The target is a CRISPR-associated protein of the Csn2 family from Monoglobus pectinilyticus.

Target sequence: MMLVHPYITEEIVFNENIINILVIENQPFFAEIISDIYNQTLRLPGRVVLSDDNIPIEIHKHMKLLTQIVPFDINERTLTSKFYSALKNIAVDEEHYYNTQEMIAKIKQYIFNLYDSFDYDLTIEDDIDISNLLKLFGLKFNEECLSISEKIIEHMLAVTEFEGEKIFVFVNLKSYIPEAELEALYKTAIHHKLKLLLIESTDRALLKHEKKLVIDNDLCEI

Starting binder: GKPPLPKEWEEFIREYGPDLSPEELEEVRDIAREHLDQDAEFQVILAVHLVRARRAEREAANQ

Predicted starting complex, target first:
Amino acid sequence: MMLVHPYITEEIVFNENIINILVIENQPFFAEIISDIYNQTLRLPGRVVLSDDNIPIEIHKHMKLLTQIVPFDINERTLTSKFYSALKNIAVDEEHYYNTQEMIAKIKQYIFNLYDSFDYDLTIEDDIDISNLLKLFGLKFNEECLSISEKIIEHMLAVTEFEGEKIFVFVNLKSYIPEAELEALYKTAIHHKLKLLLIESTDRALLKHEKKLVIDNDLCEI
Amino acid sequence: GKPPLPKEWEEFIREYGPDLSPEELEEVRDIAREHLDQDAEFQVILAVHLVRARRAEREAANQ
């Protein structure tokens, strides 16, 4: 699996043991590359090509662009929506269906008991979407006492499980995370076979597991 | 000779491969002909990339 752009000579190859670093010191080109990726995650036009065995694959299915590091939100909407859908499927499977219907019936009976003393002609939804019940209780991934790097790891693991395998693309992540913490994040990502691309505006010292491509201010590749 | 590529494909080849020799451009067209059912722009970008990589390998072997 590789990433190419028509104005970058070298390809970026994703291996489970390598963290890819793309440094772009030229500001207009930095903005262009990030805009291309962003647009293509929304099924809009762009000139970045992600390929598997020389056949283009869809960036909106296979990449996740993470530009906001502070605050970092583990519980972004796409992830929680997929998580609730997975739980809904369990709630209606052969093992849980009867218990799910029984619990819904008990809740409906409780609501009836609350209003039974009133003289109003009231009605209640016949079909209950369990996803709405999960949302009502605020079921979400716990963020309490997590560092930025821990939140990132938890988010990537959850995205991989509930949305599918992604290449996680970060913008200027090294501005937020010290080298020692970043190397620990890399080790965890590699252990879980996660694919990362760090797009950076500033060239920094090479860390373990990194493969770096630098495009300088004159658009020369180093 | 071989049938021409659709106009859109030839336009992308001119845009993305202006540094390629006539032999290299025909190599791009040969690769592209195998993928005419796919997105023209992305396939031309990939084909040009592949031909440039082969050129670099040939130049390194002649050192």

All structures here are computed, so every effect on binding is a prediction and not a measurement.

The swap F42->P, in helix 3 of the binder, is predicted to strengthen binding. Proline rests against target V49 and P56 just as phenylalanine does, and binder Y16 gains a contact with target R47. This nonpolar patch seems not to need a large aromatic ring, and the smaller residue may let the binder settle differently. The variant becomes the parent, the design on which further swaps are made and judged.

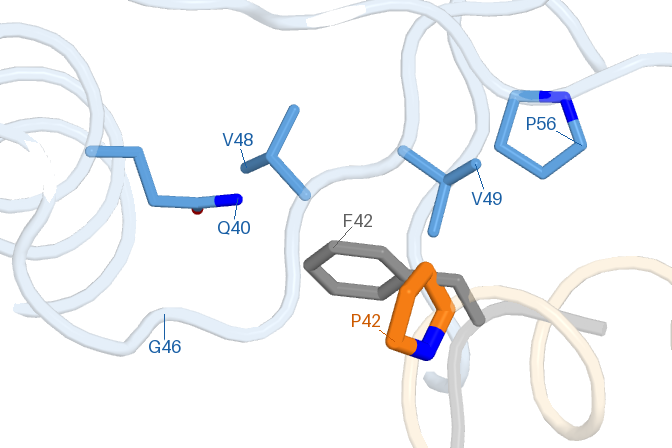
F42->P with target Q40, G46, V48, V49 and P56; the old side chain is gray, the new one orange and the target's residues blue. These views use one predicted model apiece and draw its polar contacts as dashes; the text counts only contacts that most of the models share.

L50->I, also in helix 3, scores level with the parent. Leucine only grazes target N54, while isoleucine sits more fully against it. Extra hydrocarbon beside a polar loop residue apparently adds little, and L50 stays.

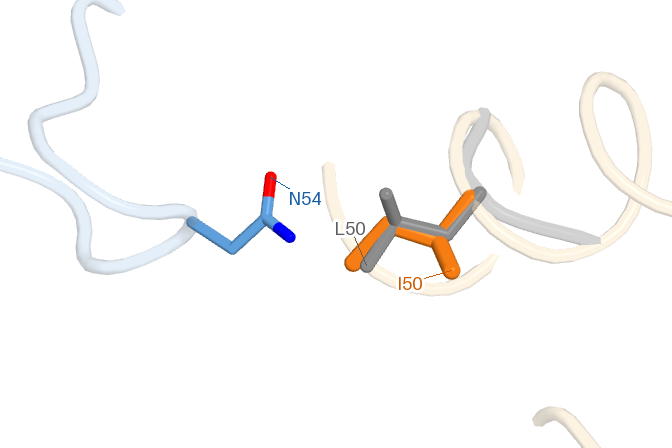
L50->I beside target N54.

A53->K + A56->R, farther along helix 3, scores above the parent. Neither alanine keeps a steady hold on the target. The longer K53 lies against target E11 and forms a salt bridge with it, while R56 reaches target T9. Added reach and a matched charge plausibly explain the gain, though the credit cannot be divided between the swaps. Both are carried forward.

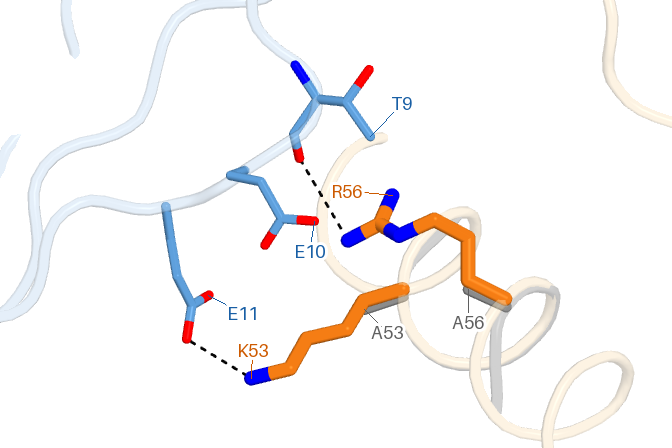
A53->K + A56->R with target T9, E10 and E11.

With E15->F in helix 1, predicted binding is essentially unchanged. The glutamate's salt bridge to target R47 gives way to a phenyl ring lying against the same residue. Arginine can partner either an acid or an aromatic ring, so the trade may be an even one. The parent keeps E15.

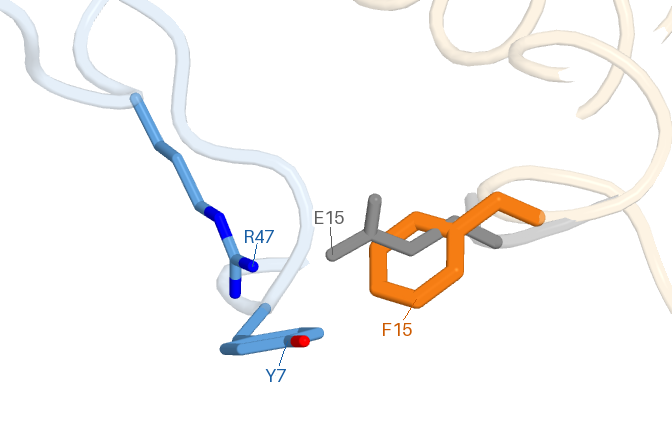
E15->F near target Y7 and R47.

R52->K in helix 3 makes no appreciable difference to the score. Arginine only brushes target P6, and lysine, shorter but still positive, has no lasting contact. There seems to be little here to lose, and R52 remains.

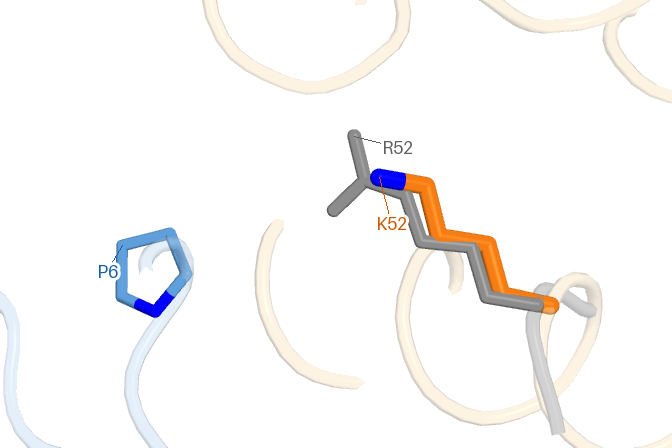
R52->K near target P6.

The variant E41->L + L46->F, both in helix 3, ties with the parent. Position 41 stays at the fringe, skimming target P45 and G46 in place of G46 and R47. F46 keeps the leucine's contacts with target S51, N54 and P56 and adds M2 and V49 on the strands. Elsewhere, binder E15 and Y16 lose their salt bridge and hydrogen bond to target R47, and binder L50 comes away from target N54. The gains and losses may cancel, and neither swap is kept.

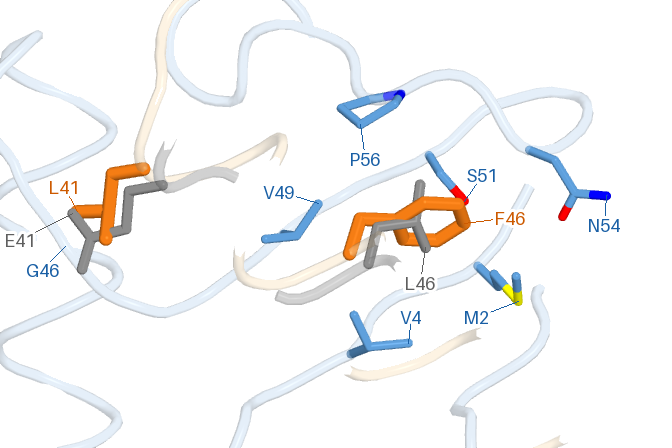
E41->L + L46->F with target M2, V4, G46, V49, S51, N54 and P56.

Q43->E + R56->Y, on the same helix, is predicted to weaken binding. Binder position 43 still meets target P56, and binder position 56 still meets target T9, so the contacts do not explain the drop. Together the swaps make the binder more negative, which could be unfavorable near target E10 and E11, but neither can be blamed alone. The pair is dropped.

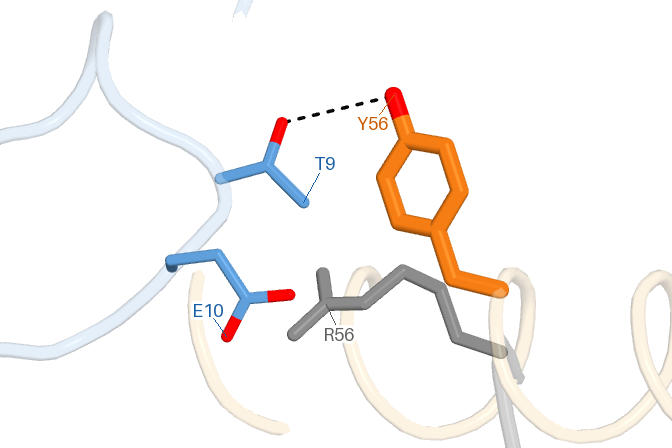
R56->Y with target T9 and E10.

R52->Q scores on a par with the parent. The neutral glutamine gives up the arginine's faint touch on target P6, which suggests that the positive charge here contributes little. The parent is unchanged.

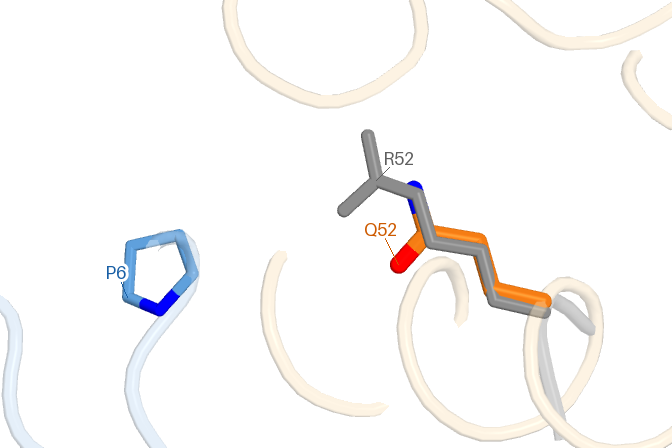
R52->Q beside target P6.

R52->G also leaves predicted binding where it is. Glycine holds no contact with the target, and even its usual tendency to loosen a helix brings no evident cost. Position 52 appears to lie outside the working interface, and the arginine stays.

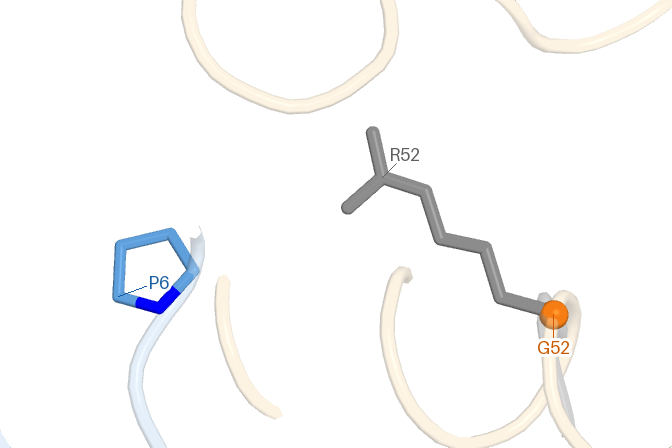
R52->G with target P6.

P42->I + K53->R scores below the parent. Isoleucine touches target V49 and P56, where proline in this parent's model touches only V49. R53, however, loses the lysine's salt bridge to target E11 and merely skims M2, E11 and N54. That loss is a plausible cause, although the swaps are not tested separately, and neither is kept. Conserving a charge does not guarantee conserving its interaction.

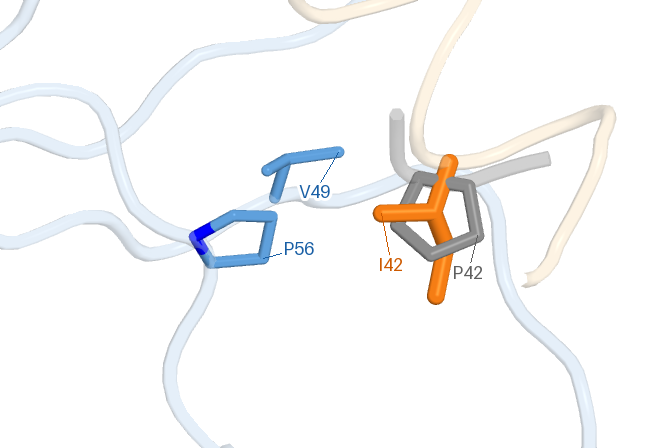
P42->I with target V49 and P56.

I45->S, in helix 3, is predicted to weaken binding sharply. Isoleucine nestles against target P6, R47 and V49, whereas the small, polar serine hardly reaches H5, P6 and V49. Binder E15 gains a hydrogen bond to target Y7, and binder Y16 also meets that residue, but these do not compensate. Nonpolar bulk at position 45 probably anchors the helix, and I45 is retained.

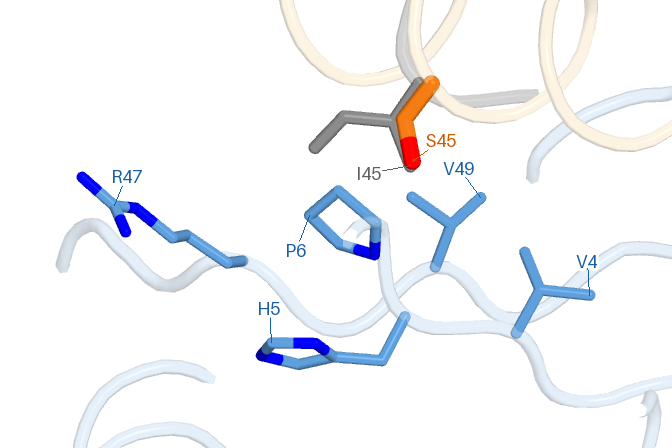
I45->S among target V4, H5, P6, R47 and V49.

One helical turn along, H49->Y scores far below the parent. Histidine lies against target V4 and E11 and hydrogen-bonds to E11. The variant cannot be placed reliably on the target, so the tyrosine's contacts are unknown. Its larger ring may fit the site poorly, and H49 stays.

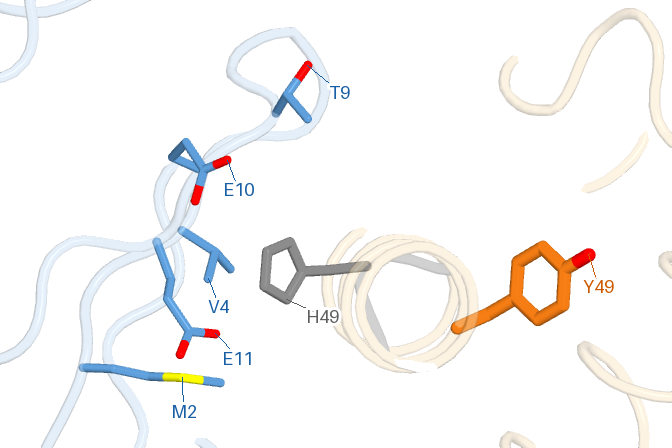
H49->Y, laid onto the parent's pose, with target M2, V4, T9, E10 and E11.

Q43->M is predicted to strengthen binding. Both side chains lean on target P56, but the flexible, nonpolar methionine may suit a proline ring better than an amide does. The binder loop also joins in, with H35 meeting target I55 and Q38 meeting target P56, so part of the benefit may be indirect. This variant becomes the parent.

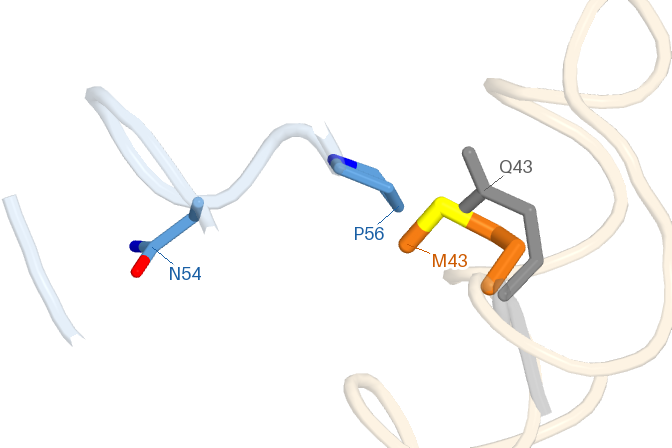
Q43->M with target N54 and P56.

L50->R scores about the same as the new parent. Arginine takes over the leucine's contact with target N54, while binder Q38 slips off target P56. Position 50 seems to accept charged and nonpolar side chains alike, and leucine is kept.

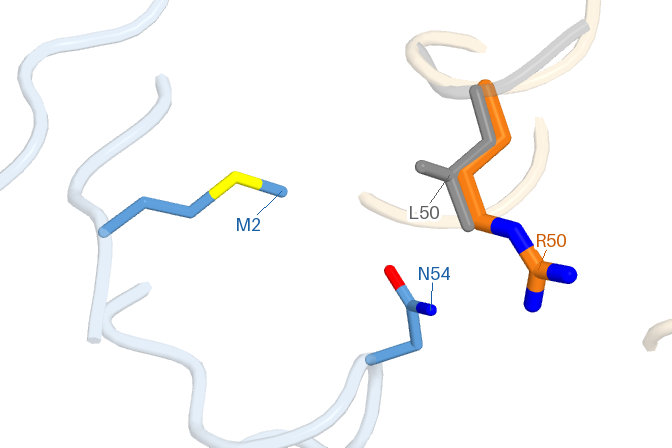
L50->R near target M2 and N54.

H35->N + P42->S has no clear effect on predicted binding. In the binder loop, asparagine makes only glancing contact with target I55, where histidine sits firmly. Serine keeps the proline's contacts with target V49 and P56. The fuller contact with I55 may be dispensable, but neither swap is adopted.

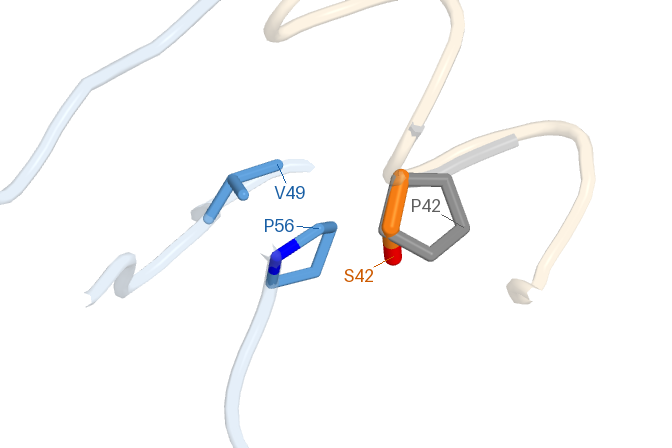
P42->S with target V49 and P56.

H49->Y, now made on the parent carrying M43, is predicted to weaken binding. This time the tyrosine is modeled against target V4 and E11, keeps the hydrogen bond to E11 and also reaches M2. Binder K53, however, no longer packs against target E11. The larger ring may crowd its neighbor, which would be consistent with tyrosine faring poorly on both parents. H49 is retained.

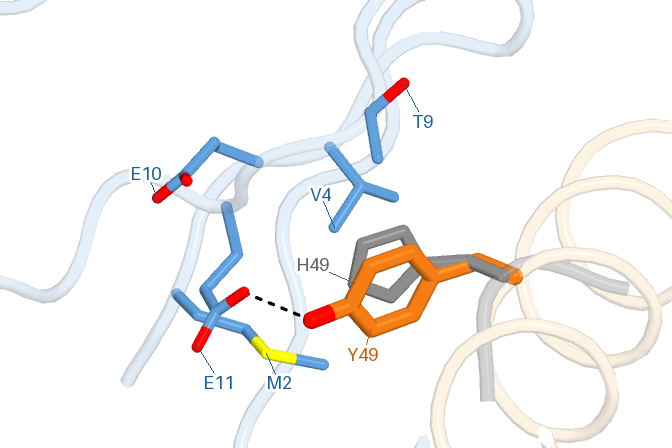
H49->Y among target M2, V4, T9, E10 and E11.

P42->S on its own scores level with the parent. Serine, like proline, touches target V49 and P56. The earlier gain over phenylalanine therefore probably owes more to small size than to anything peculiar to proline. P42 stays.

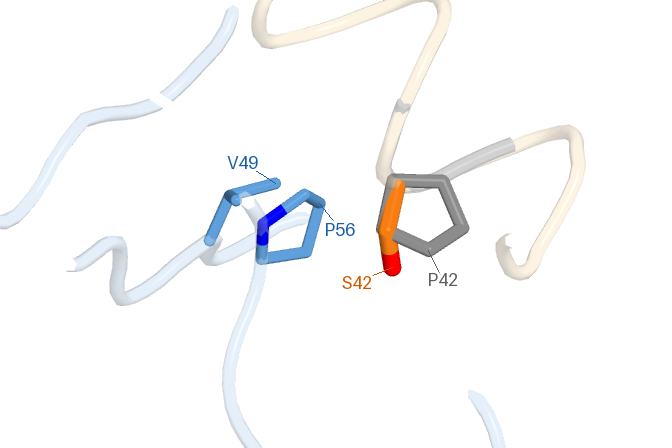
P42->S beside target V49 and P56.

The best design of the series carries F42->P + Q43->M + A53->K + A56->R. It scores far above the starting binder, and its interface is modeled with confidence.

Best design: GKPPLPKEWEEFIREYGPDLSPEELEEVRDIAREHLDQDAEPMVILAVHLVRKRRREREAANQ

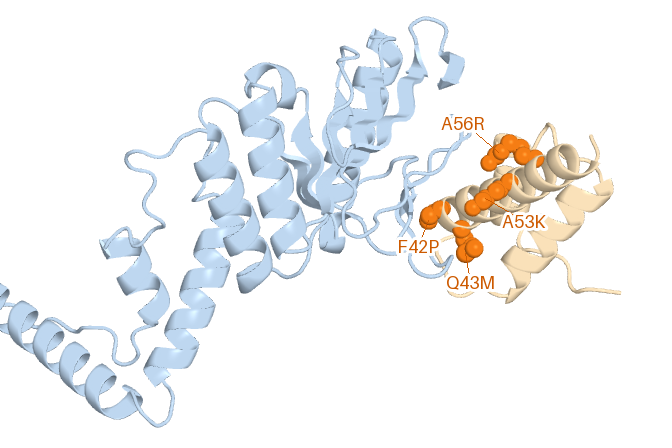
The whole final complex, with the target pale blue, the binder pale orange and the side chains that differ from the start as orange spheres.

Against this target, the predictions favor a binder that lays helix 3 across the strand residues V4, V49 and S51 and the loops beside them. Binder positions 45 and 49 look the most sensitive. Position 45 calls for a nonpolar side chain such as isoleucine against target P6, R47 and V49, and position 49 for histidine against target V4, with a hydrogen bond to E11. Around target P56, the models prefer a small residue at binder position 42 and methionine at 43, with L46 covering target S51 and the loop from N54 to P56. Farther along, they favor the long, positive pair K53 and R56, which reach target E11 and T9. From helix 1, E15 and Y16 engage target R47, although phenylalanine serves about as well at 15.

Binder positions 50 and 52 tolerate every swap tried and gain from none. The predictions argue against a small polar residue at 45, tyrosine at 49 and phenylalanine at 42. Less certainly, since the evidence comes from paired swaps, they also disfavor losing the salt bridge to target E11 or making the 43 and 56 pair more negative.